The target was a TPM domain-containing protein from Sphingomonas: MPNARPAPAGYDFPALTGRVVDSANLLSVSERRRLSNQLVDAEKKSKHQFVVVTVKSLGGHVIADYGVNLGRTWGIGRKCFNDGVLLIVAPNERKVRIEVGTGLEKALRDEEAGAIIRDDILPRFKEGKFADGIFAGSEAIIREITE

The starting design was a 71-residue minibinder: DSSGSTVRVRIYKNSNDWDDDNMVILEDSSGDFYEATIVYDEEDIPVAIEFDEDAPDEVLEAAEAWVEENQ

Modelled complex:
Amino acid sequence: MPNARPAPAGYDFPALTGRVVDSANLLSVSERRRLSNQLVDAEKKSKHQFVVVTVKSLGGHVIADYGVNLGRTWGIGRKCFNDGVLLIVAPNERKVRIEVGTGLEKALRDEEAGAIIRDDILPRFKEGKFADGIFAGSEAIIREITE
Amino acid sequence: DSSGSTVRVRIYKNSNDWDDDNMVILEDSSGDFYEATIVYDEEDIPVAIEFDEDAPDEVLEAAEAWVEENQ
């Protein structure tokens, strides 16, 4: 990403290798490819960058702090618009976050992000169906940001 | 009063814990984040916000104000 910055001290972020960064290995190779294609298509339709990231550890950080700093470090969203979105999954801490850029908050409001997590993501994660939850959540996010 | 302190604290529902469907995140005026849980009664009315760890007074006051506003 052209807006990327060095990570702040005390953070160890995965490299931004694409639209799917599956460091926790929750997805198969074919699932990562299919999801990446969906995120590419969504960006073409909506103009909003959407990245899905899974991590082995939040490093003791609150997930909100991790997400804000990750988004800044990676430079997610169009310059001057801050209109990107991250789906962040930390299975070892059992936490998930939808990091919404300030330029996207009207299209994906906090209540809607919360509902996607509660209704689409967590029921599947609680059953150990991580790929299902990630795809269901991603599909719901795409619907909200494409309108 | 400083009603500004409650306005300067943000409350977010865009994060969750597998074991806590009612998790919220509060952001204080300095940009620090605190994890907490909304406690609901049987009619799904919020009655409290309970923090995992100690939080500054401005965050505690904002949490109380939010609960009062959402009853």
């Amino acid at each position: 990403m052209p807006n990327a910055r060095p990570a702040p001290a005390g953070y160890d972020f995965p490299a931004l290798t694409g639209r799917v960064v599956d460091s926790a290995n929750l997805l198969s190779v074919s699932e990562r490819r299919r999801l990446s294609n969906q995120l590419v298509d969504a960006e073409k339709k909506s103009k909003h960058q959407f990245v899905v990231v899974t991590v082995k550890s939040l490093g003791g950080h609150v997930i909100a702090d991790y997400g804000v700093n990750l988004g800044r470090t990676w430079g997610i969203g169009r310059k001057c618009f801050n209109d990107g979105v991250l789906l962040i999954v930390a299975p070892n801490e059992r936490k998930v976050r939808i990091e919404v850029g300030t330029g996207l908050e009207k299209a994906l409001r906090d209540e809607e992000a919360g509902a996607i997590i509660r209704d689409d993501i967590l029921p599947r994660f609680k059953e150990g169906k991580f790929a299902d939850g990630i795809f269901a959540g991603s599909e719901a996010i795409i619907r909200e940001i494409t309108e | 009063d400083s009603s500004g302190s409650t306005v300067r604290v943000r409350i977010y529902k865009n994060s969750n814990d597998w074991d806590d469907d009612n998790m919220v995140i509060l952001e204080d005026s300095s940009g620090d984040f605190y994890e907490a849980t909304i406690v609901y009664d049987e009619e799904d009315i919020p009655v409290a916000i309970e923090f995992d760890e100690d939080a500054p007074d401005e965050v505690l006051e904002a949490a109380e104000a939010w609960v009062e506003e959402n009853q």

The site centered on a target strand running from R94 to I98. Helices flanked it, one side presenting V62, A64, D65 and V68 and the other D110, I117, L122, F125 and K126. The binder lay along this strand, with backbone hydrogen bonds from its N14, N16 and W18 to the target's I98, V96 and R94. Its acidic D17, D19, D21 and E35 faced the target's R94, K95 and K126, and its I25 and F33 rested near A64. Throughout, residues numbered 35 or lower are the binder's, and those from 62 upward are the target's.

Every structure and every effect on binding described here was computed, not measured. Each step made one or two swaps in the parent sequence, meaning the best design up to that point.

The first step, M23F, was predicted to be neutral, and the parent was kept. On the binder's third strand, methionine had only grazed the target's I63 and K95. Phenylalanine packed against K95, but the salt bridge from the binder's E35 to that lysine disappeared, so the gain and loss may have cancelled.

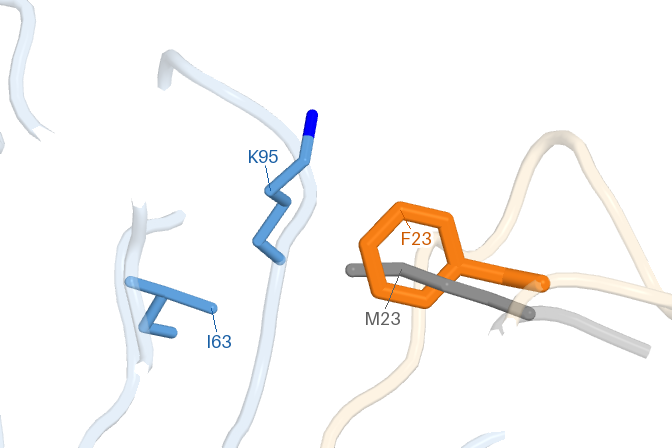
M23F beside the target's I63 and K95, with the old side chain in gray, the new one in orange and target residues in blue. Only one of the repeated predictions is pictured each time, with dashes for its possible hydrogen bonds; the text goes by what most predictions agree on, which may be fewer bonds.

Step 2 combined S15G with W18L and was predicted to be highly deleterious. The variant could not be placed reliably on the target. S15, on the second strand, had hydrogen-bonded to R97, while W18, in the following loop, had packed among P91, R94, K95, F125 and K126. Glycine has no side chain and leucine covers less surface than tryptophan, so either swap could have been responsible.

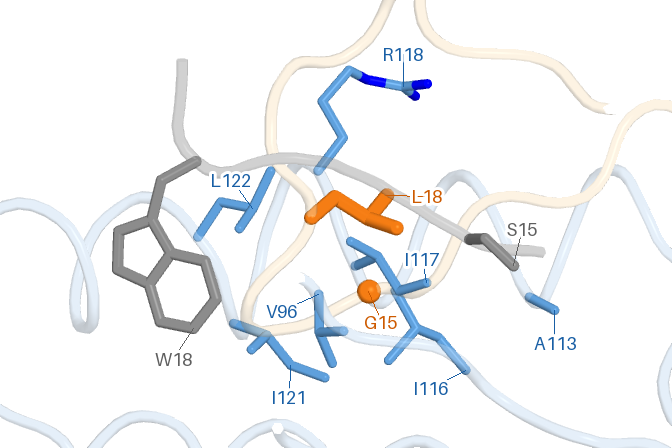
S15G and W18L overlaid on the parent's pose, near the target's V96, I117 and L122.

With W18D and F33W in step 3, predicted binding was greatly reduced, and again no dependable complex emerged. Aspartate replaced the large ring at position 18 with a small charged group, probably a poor match for P91 and F125. On the fourth strand, F33 had lain against the target's A64, D65 and V68. The effect of enlarging it could not be separated from the other swap.

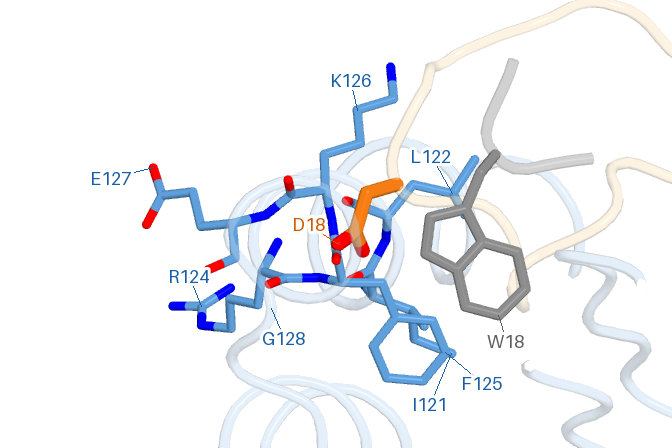
W18D superimposed on the parent's pose, near the target's L122, F125 and K126.

Step 4 introduced K13F and N16V, and the variant was predicted to bind more tightly. In the loop at position 13, phenylalanine kept the backbone hydrogen bond to the target's D110 and added packing against E111. Valine, on the second strand, preserved the pairing with V96 and touched R118 as well as I117 and L122. The binder's N14 also settled against D110, and M23 against K95. Both swaps entered the parent sequence, though this step could not apportion the credit.

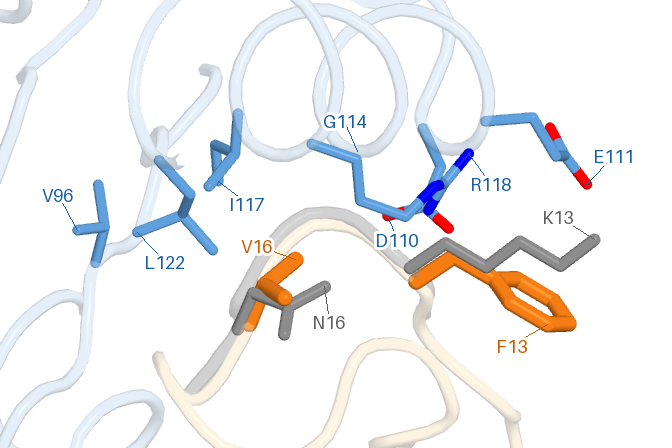
K13F and N16V with the target's V96, D110, E111, I117, R118 and L122.

M23I, in step 5, was predicted to be very harmful. Methionine had been packing against the target's K95, whereas isoleucine made no lasting contact, and the salt bridge between the binder's D21 and the target's K126 was lost too. Since phenylalanine had been tolerated earlier, the shorter, β-branched isoleucine may simply have lacked the reach.

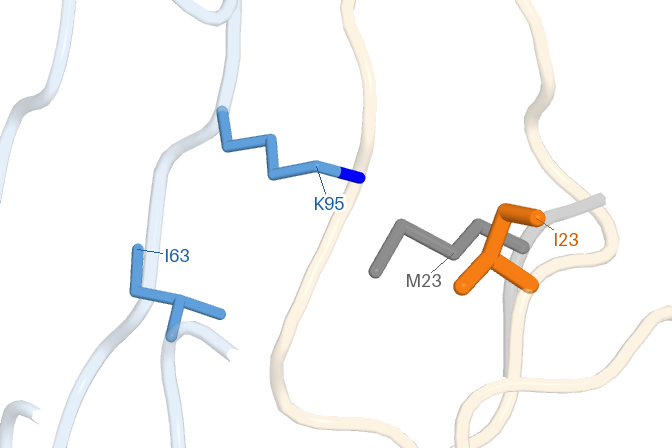
M23I next to the target's I63 and K95.

Step 6 paired I11Y with V16I, and predicted affinity was much lower. I11, on the first strand, had barely reached the target's D110, and tyrosine found no stable partner. I16 kept the backbone pairing but exchanged contact with L122 for G114. The binder's Y12 gained contacts with A64, V68 and R97, while F13 lost its hold on D110 and E111, and N14 its packing on D110. The added bulk may have displaced this end of the binder.

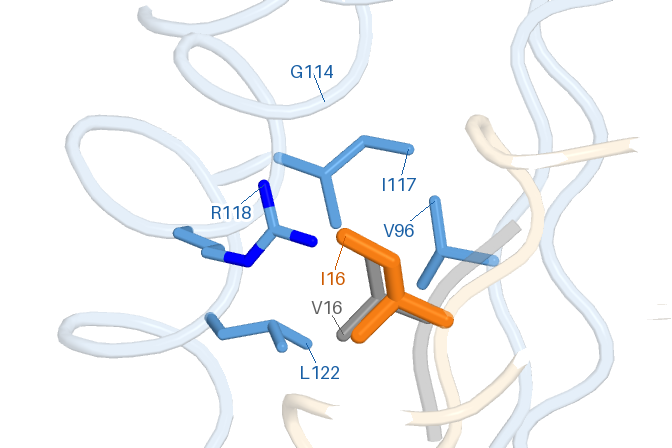
V16I among the target's V96, G114, I117, R118 and L122.

The swaps of step 7, D21N and M23K, were predicted to be deleterious. Neutralizing the loop residue D21 removed its salt bridge to the target's K126, leaving only glancing contacts. K23 put a positive charge close to the target's K95, and F13 came away from E111. Both swaps plausibly made the binder a poorer match for this basic surface.

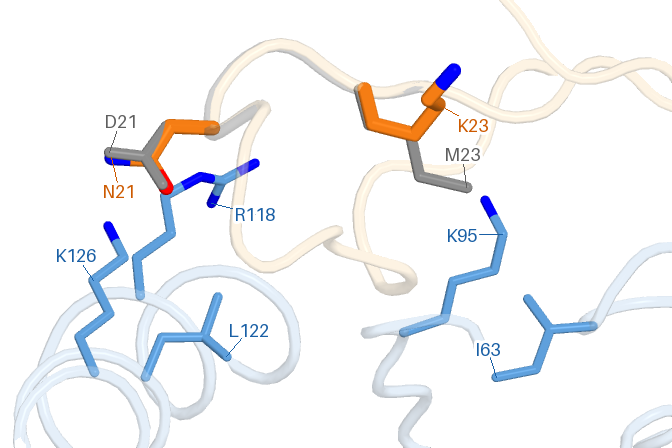
D21N and M23K with the target's I63, K95, R118, L122 and K126.

In step 8, F33L was predicted to bind more weakly. The parent's phenylalanine spanned the target's V62, A64, D65 and V68, but leucine reached only A64 and D65. Elsewhere, F13 traded its packing on E111 for a backbone hydrogen bond to R118. Hydrophobicity alone seemed insufficient at position 33, where the broad ring covered more of the helix.

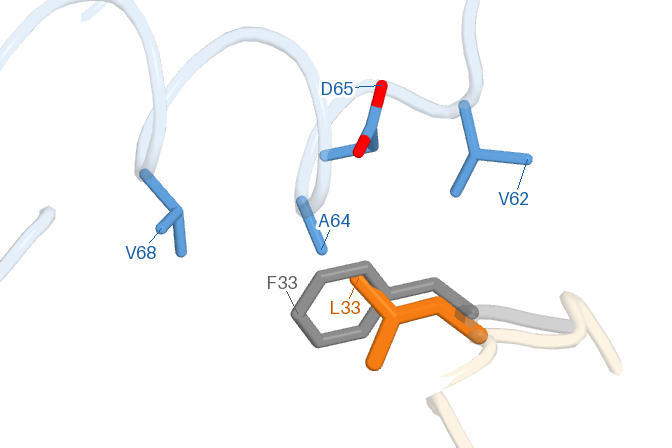
F33L against the target's V62, A64, D65 and V68.

Step 9 made V16S and F33E, and predicted binding was sharply reduced. Serine retained the backbone pairing with V96 but none of the packing on I117, R118 and L122. Glutamate touched A64 and brought its negative charge near the target's D65. The binder's F13, N14 and M23 also lost packing, although D19 gained some on R94. Lost coverage and charge repulsion could both have contributed.

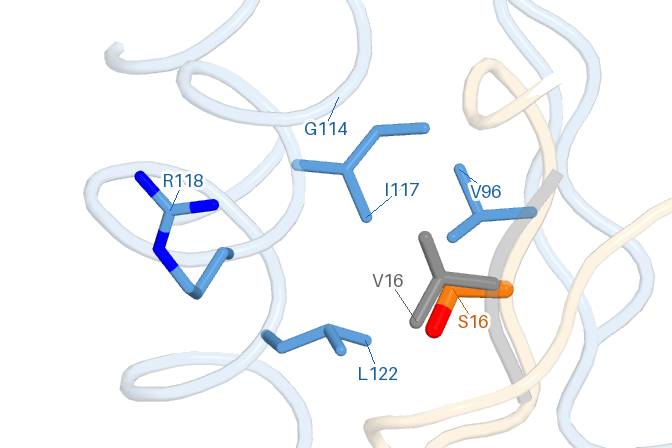
V16S with the target's V96, G114, I117, R118 and L122.

D19T and E35N together, in step 10, were predicted to be strongly deleterious. The loop residue D19 had formed a salt bridge with the target's R94, and E35, on the fourth strand, had formed one with K95. Their neutral replacements merely packed against R94 and V62, respectively. The binder's D17 picked up a bridge to R94, but this apparently did not compensate, and F13, N14 and W18 all lost some packing.

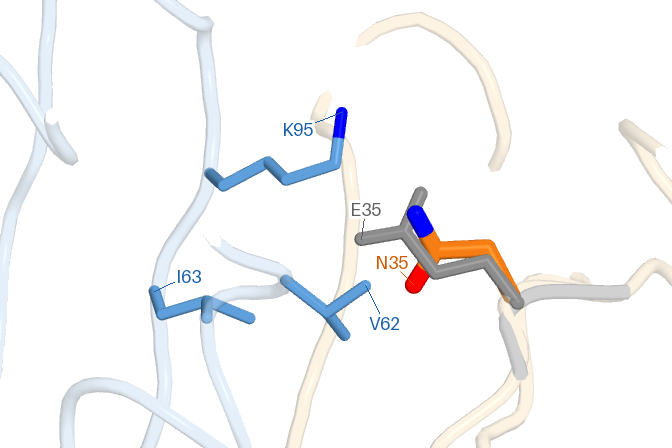
E35N beside the target's V62, I63 and K95.

Step 11 changed only W18, to glutamine (W18Q), and predicted affinity was far lower. No credible binding mode remained. In the parent, tryptophan touched the target's P91, R94, K95, V96, L122 and F125, and its backbone hydrogen-bonded to R94 and K126. This isolated swap suggested that the large ring anchored the binder, consistent with the earlier leucine and aspartate variants.

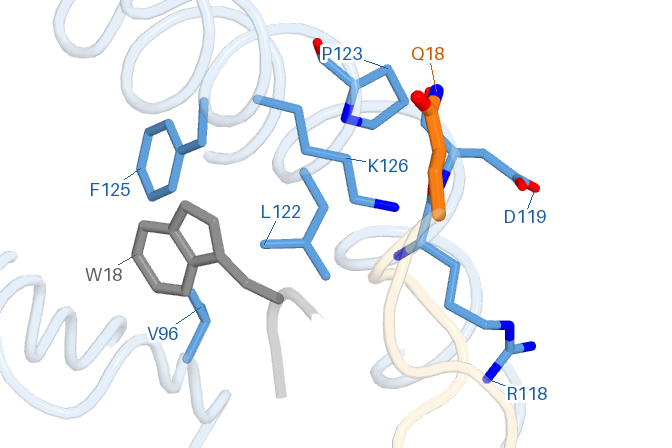
W18Q laid onto the parent's pose, near the target's V96, L122, F125 and K126.

For N14V with D19N, in step 12, the prediction was much weaker binding, without a trustworthy structure of the complex. The loop residue N14 had hydrogen-bonded to the target's R97 and to the backbone of I98, while packing on D110. A valine side chain cannot make such bonds, and asparagine at position 19 lacks the charge that had paired with R94. Either loss might have sufficed.

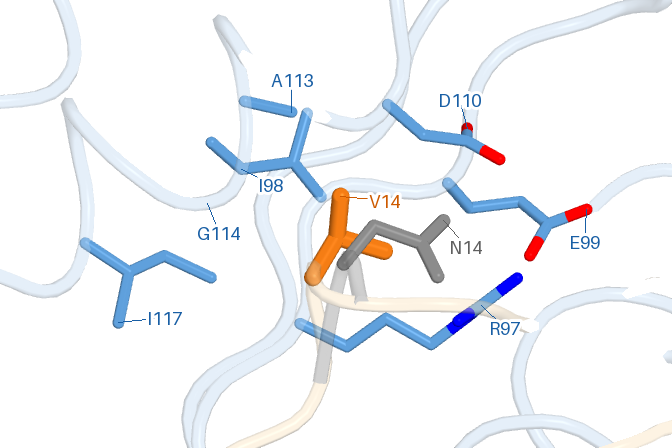
N14V near the target's R97, I98 and D110.

The charge reversal E35K, in step 13, was predicted to be severely harmful, and the binder's position became uncertain. Glutamate had packed against the target's V62 and formed a salt bridge with K95. A lysine there would probably repel K95, which pointed to a need for negative charge at this position.

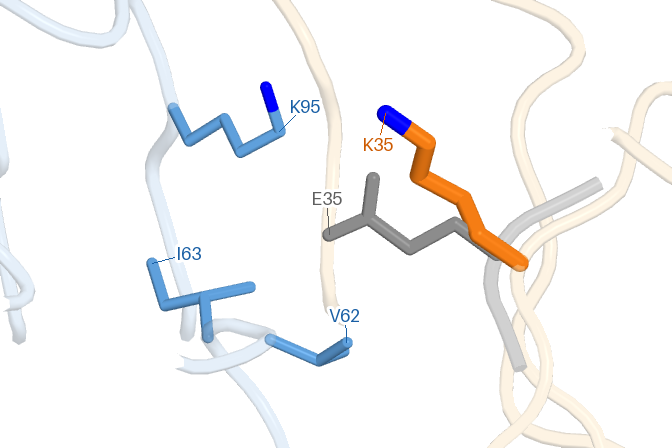
E35K with the target's V62, I63 and K95.

Step 14 brought N14W and D19M, and predicted binding was again greatly reduced, with no well-defined complex. Tryptophan is far bulkier than the asparagine that had fitted among the target's R97, I98 and D110, and methionine cannot form a salt bridge with R94. As in step 12, two polar residues were changed at once, so their separate importance remained unresolved.

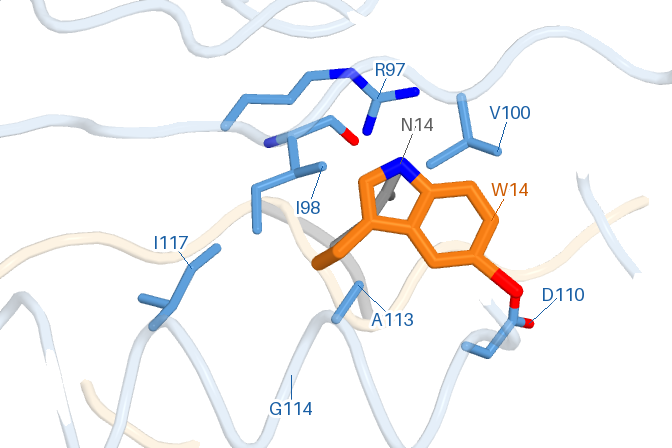
N14W among the target's R97, I98, D110 and A113.

Y12F and D17S, in step 15, were predicted to be beneficial, and both were carried into the parent sequence. On the first strand, phenylalanine packed against the target's D110 just as tyrosine had. On the second, serine gave up aspartate's packing and salt bridge with K95 and instead hydrogen-bonded to the backbone of R94. That bridge may have been dispensable because the binder's E35 also paired with K95, but neither swap was tested alone.

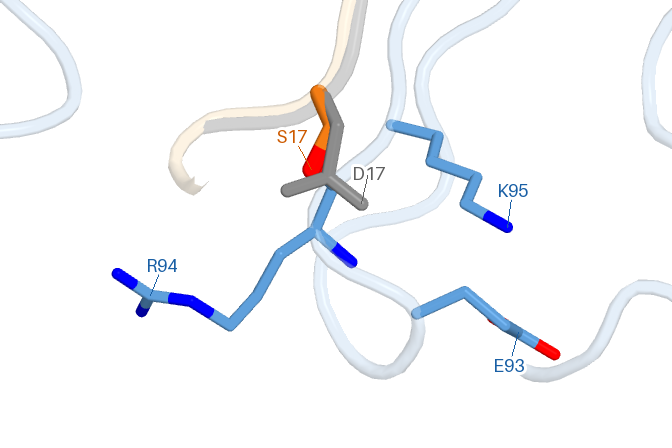
D17S beside the target's E93, R94 and K95.

In step 16, the variant with F13N and F33K was predicted to bind far more weakly. N13 lost the backbone hydrogen bond to the target's D110, and the neighboring F12 and N14 lost contacts with the same residue. K33 formed a salt bridge with D65 but no longer covered V62 or V68. The new charge pair did not make up for the combined losses.

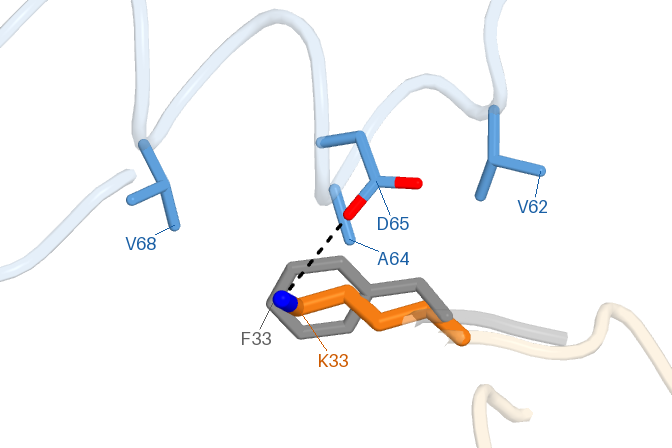
F33K against the target's V62, A64, D65 and V68.

Step 17, F13L with F33V, was predicted to be highly deleterious. L13 kept the backbone bond to the target's D110 and packed on E111, while the binder's F12 left D110 and W18 gained contact with F130. V33 touched only V62. In light of F33L, the shrinking coverage at position 33 was a likely contributor, though F13L could not be excluded.

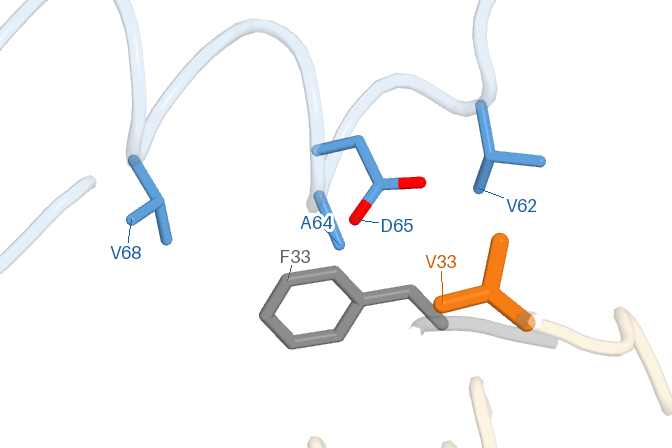
F33V with the target's V62, A64, D65 and V68.

After D19E in step 18, predicted affinity was lower. Glutamate kept the salt bridge to the target's R94 and added packing against it, so the contacts did not explain the decline. The longer, more flexible side chain may have cost more to hold in place.

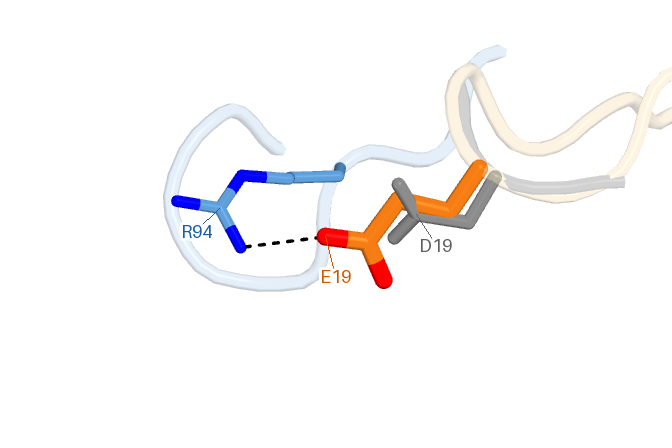
D19E facing the target's R94.

Step 19, V16N, restored the original residue and was predicted to be helpful, so the variant became the parent. Asparagine kept the pairing with V96 and the contact with L122 but let go of I117 and R118. The binder's N14 lost packing on D110, while W18 gained the target's F130 and E35 packed against K95. Better seating of these other residues may have outweighed the local losses. The result also hinted that K13F had supplied the gain in step 4, although the background had changed since then.

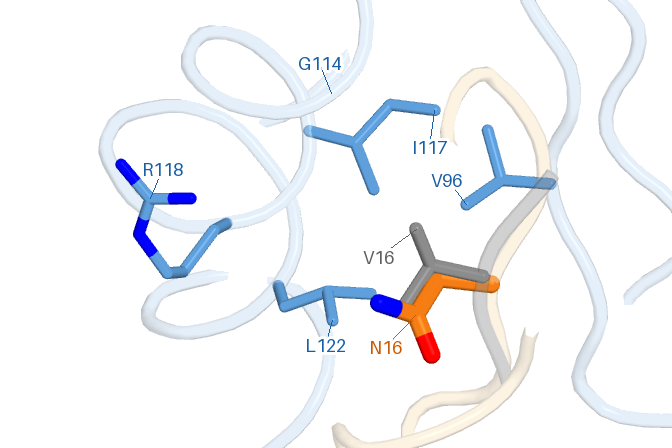
V16N among the target's V96, G114, I117, R118 and L122.

The best design overall differed from the start by Y12F, K13F and D17S. Its interface was modelled with confidence, and it was predicted to bind far more tightly than the starting design.

Its sequence was: DSSGSTVRVRIFFNSNSWDDDNMVILEDSSGDFYEATIVYDEEDIPVAIEFDEDAPDEVLEAAEAWVEENQ

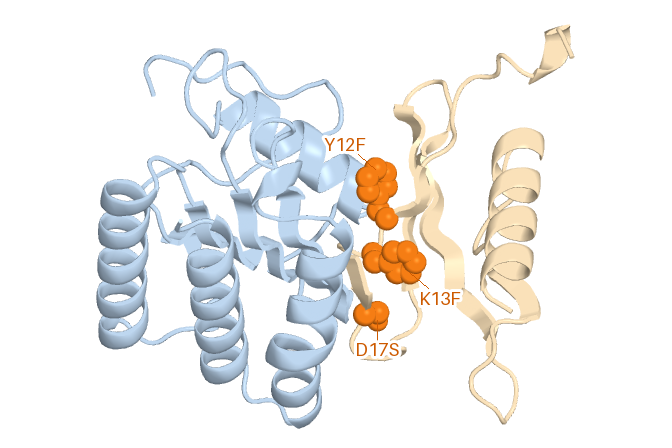
The whole final complex, with the target in pale blue, the binder in pale orange and the side chains that differ from the start as orange spheres.

The predictions favored a binder that paired its backbone with the target's R94 to I98 strand and held the surfaces on either side with aromatic rings. Tryptophan at binder position 18 suited the patch around P91, L122 and F125, and phenylalanine at 33 suited the helix bearing A64, D65 and V68. Smaller side chains at either position were disfavored. Acidic residues matched the target's basic ones, most clearly glutamate at 35 for K95, along with aspartate rather than glutamate at 19 for R94 and, less certainly, aspartate at 21 for K126.

Along the strand, the predictions preferred asparagine to valine at 16. Paired swaps also supported keeping N14 and S15 for their hydrogen bonds, with serine at 17 and phenylalanines at 12 and 13 near the target's D110. Position 23 accepted methionine or phenylalanine, but not isoleucine. The features to avoid were positive charge near the target's K95, probably negative charge near D65, and any trade of broad aromatic coverage for a small or polar side chain.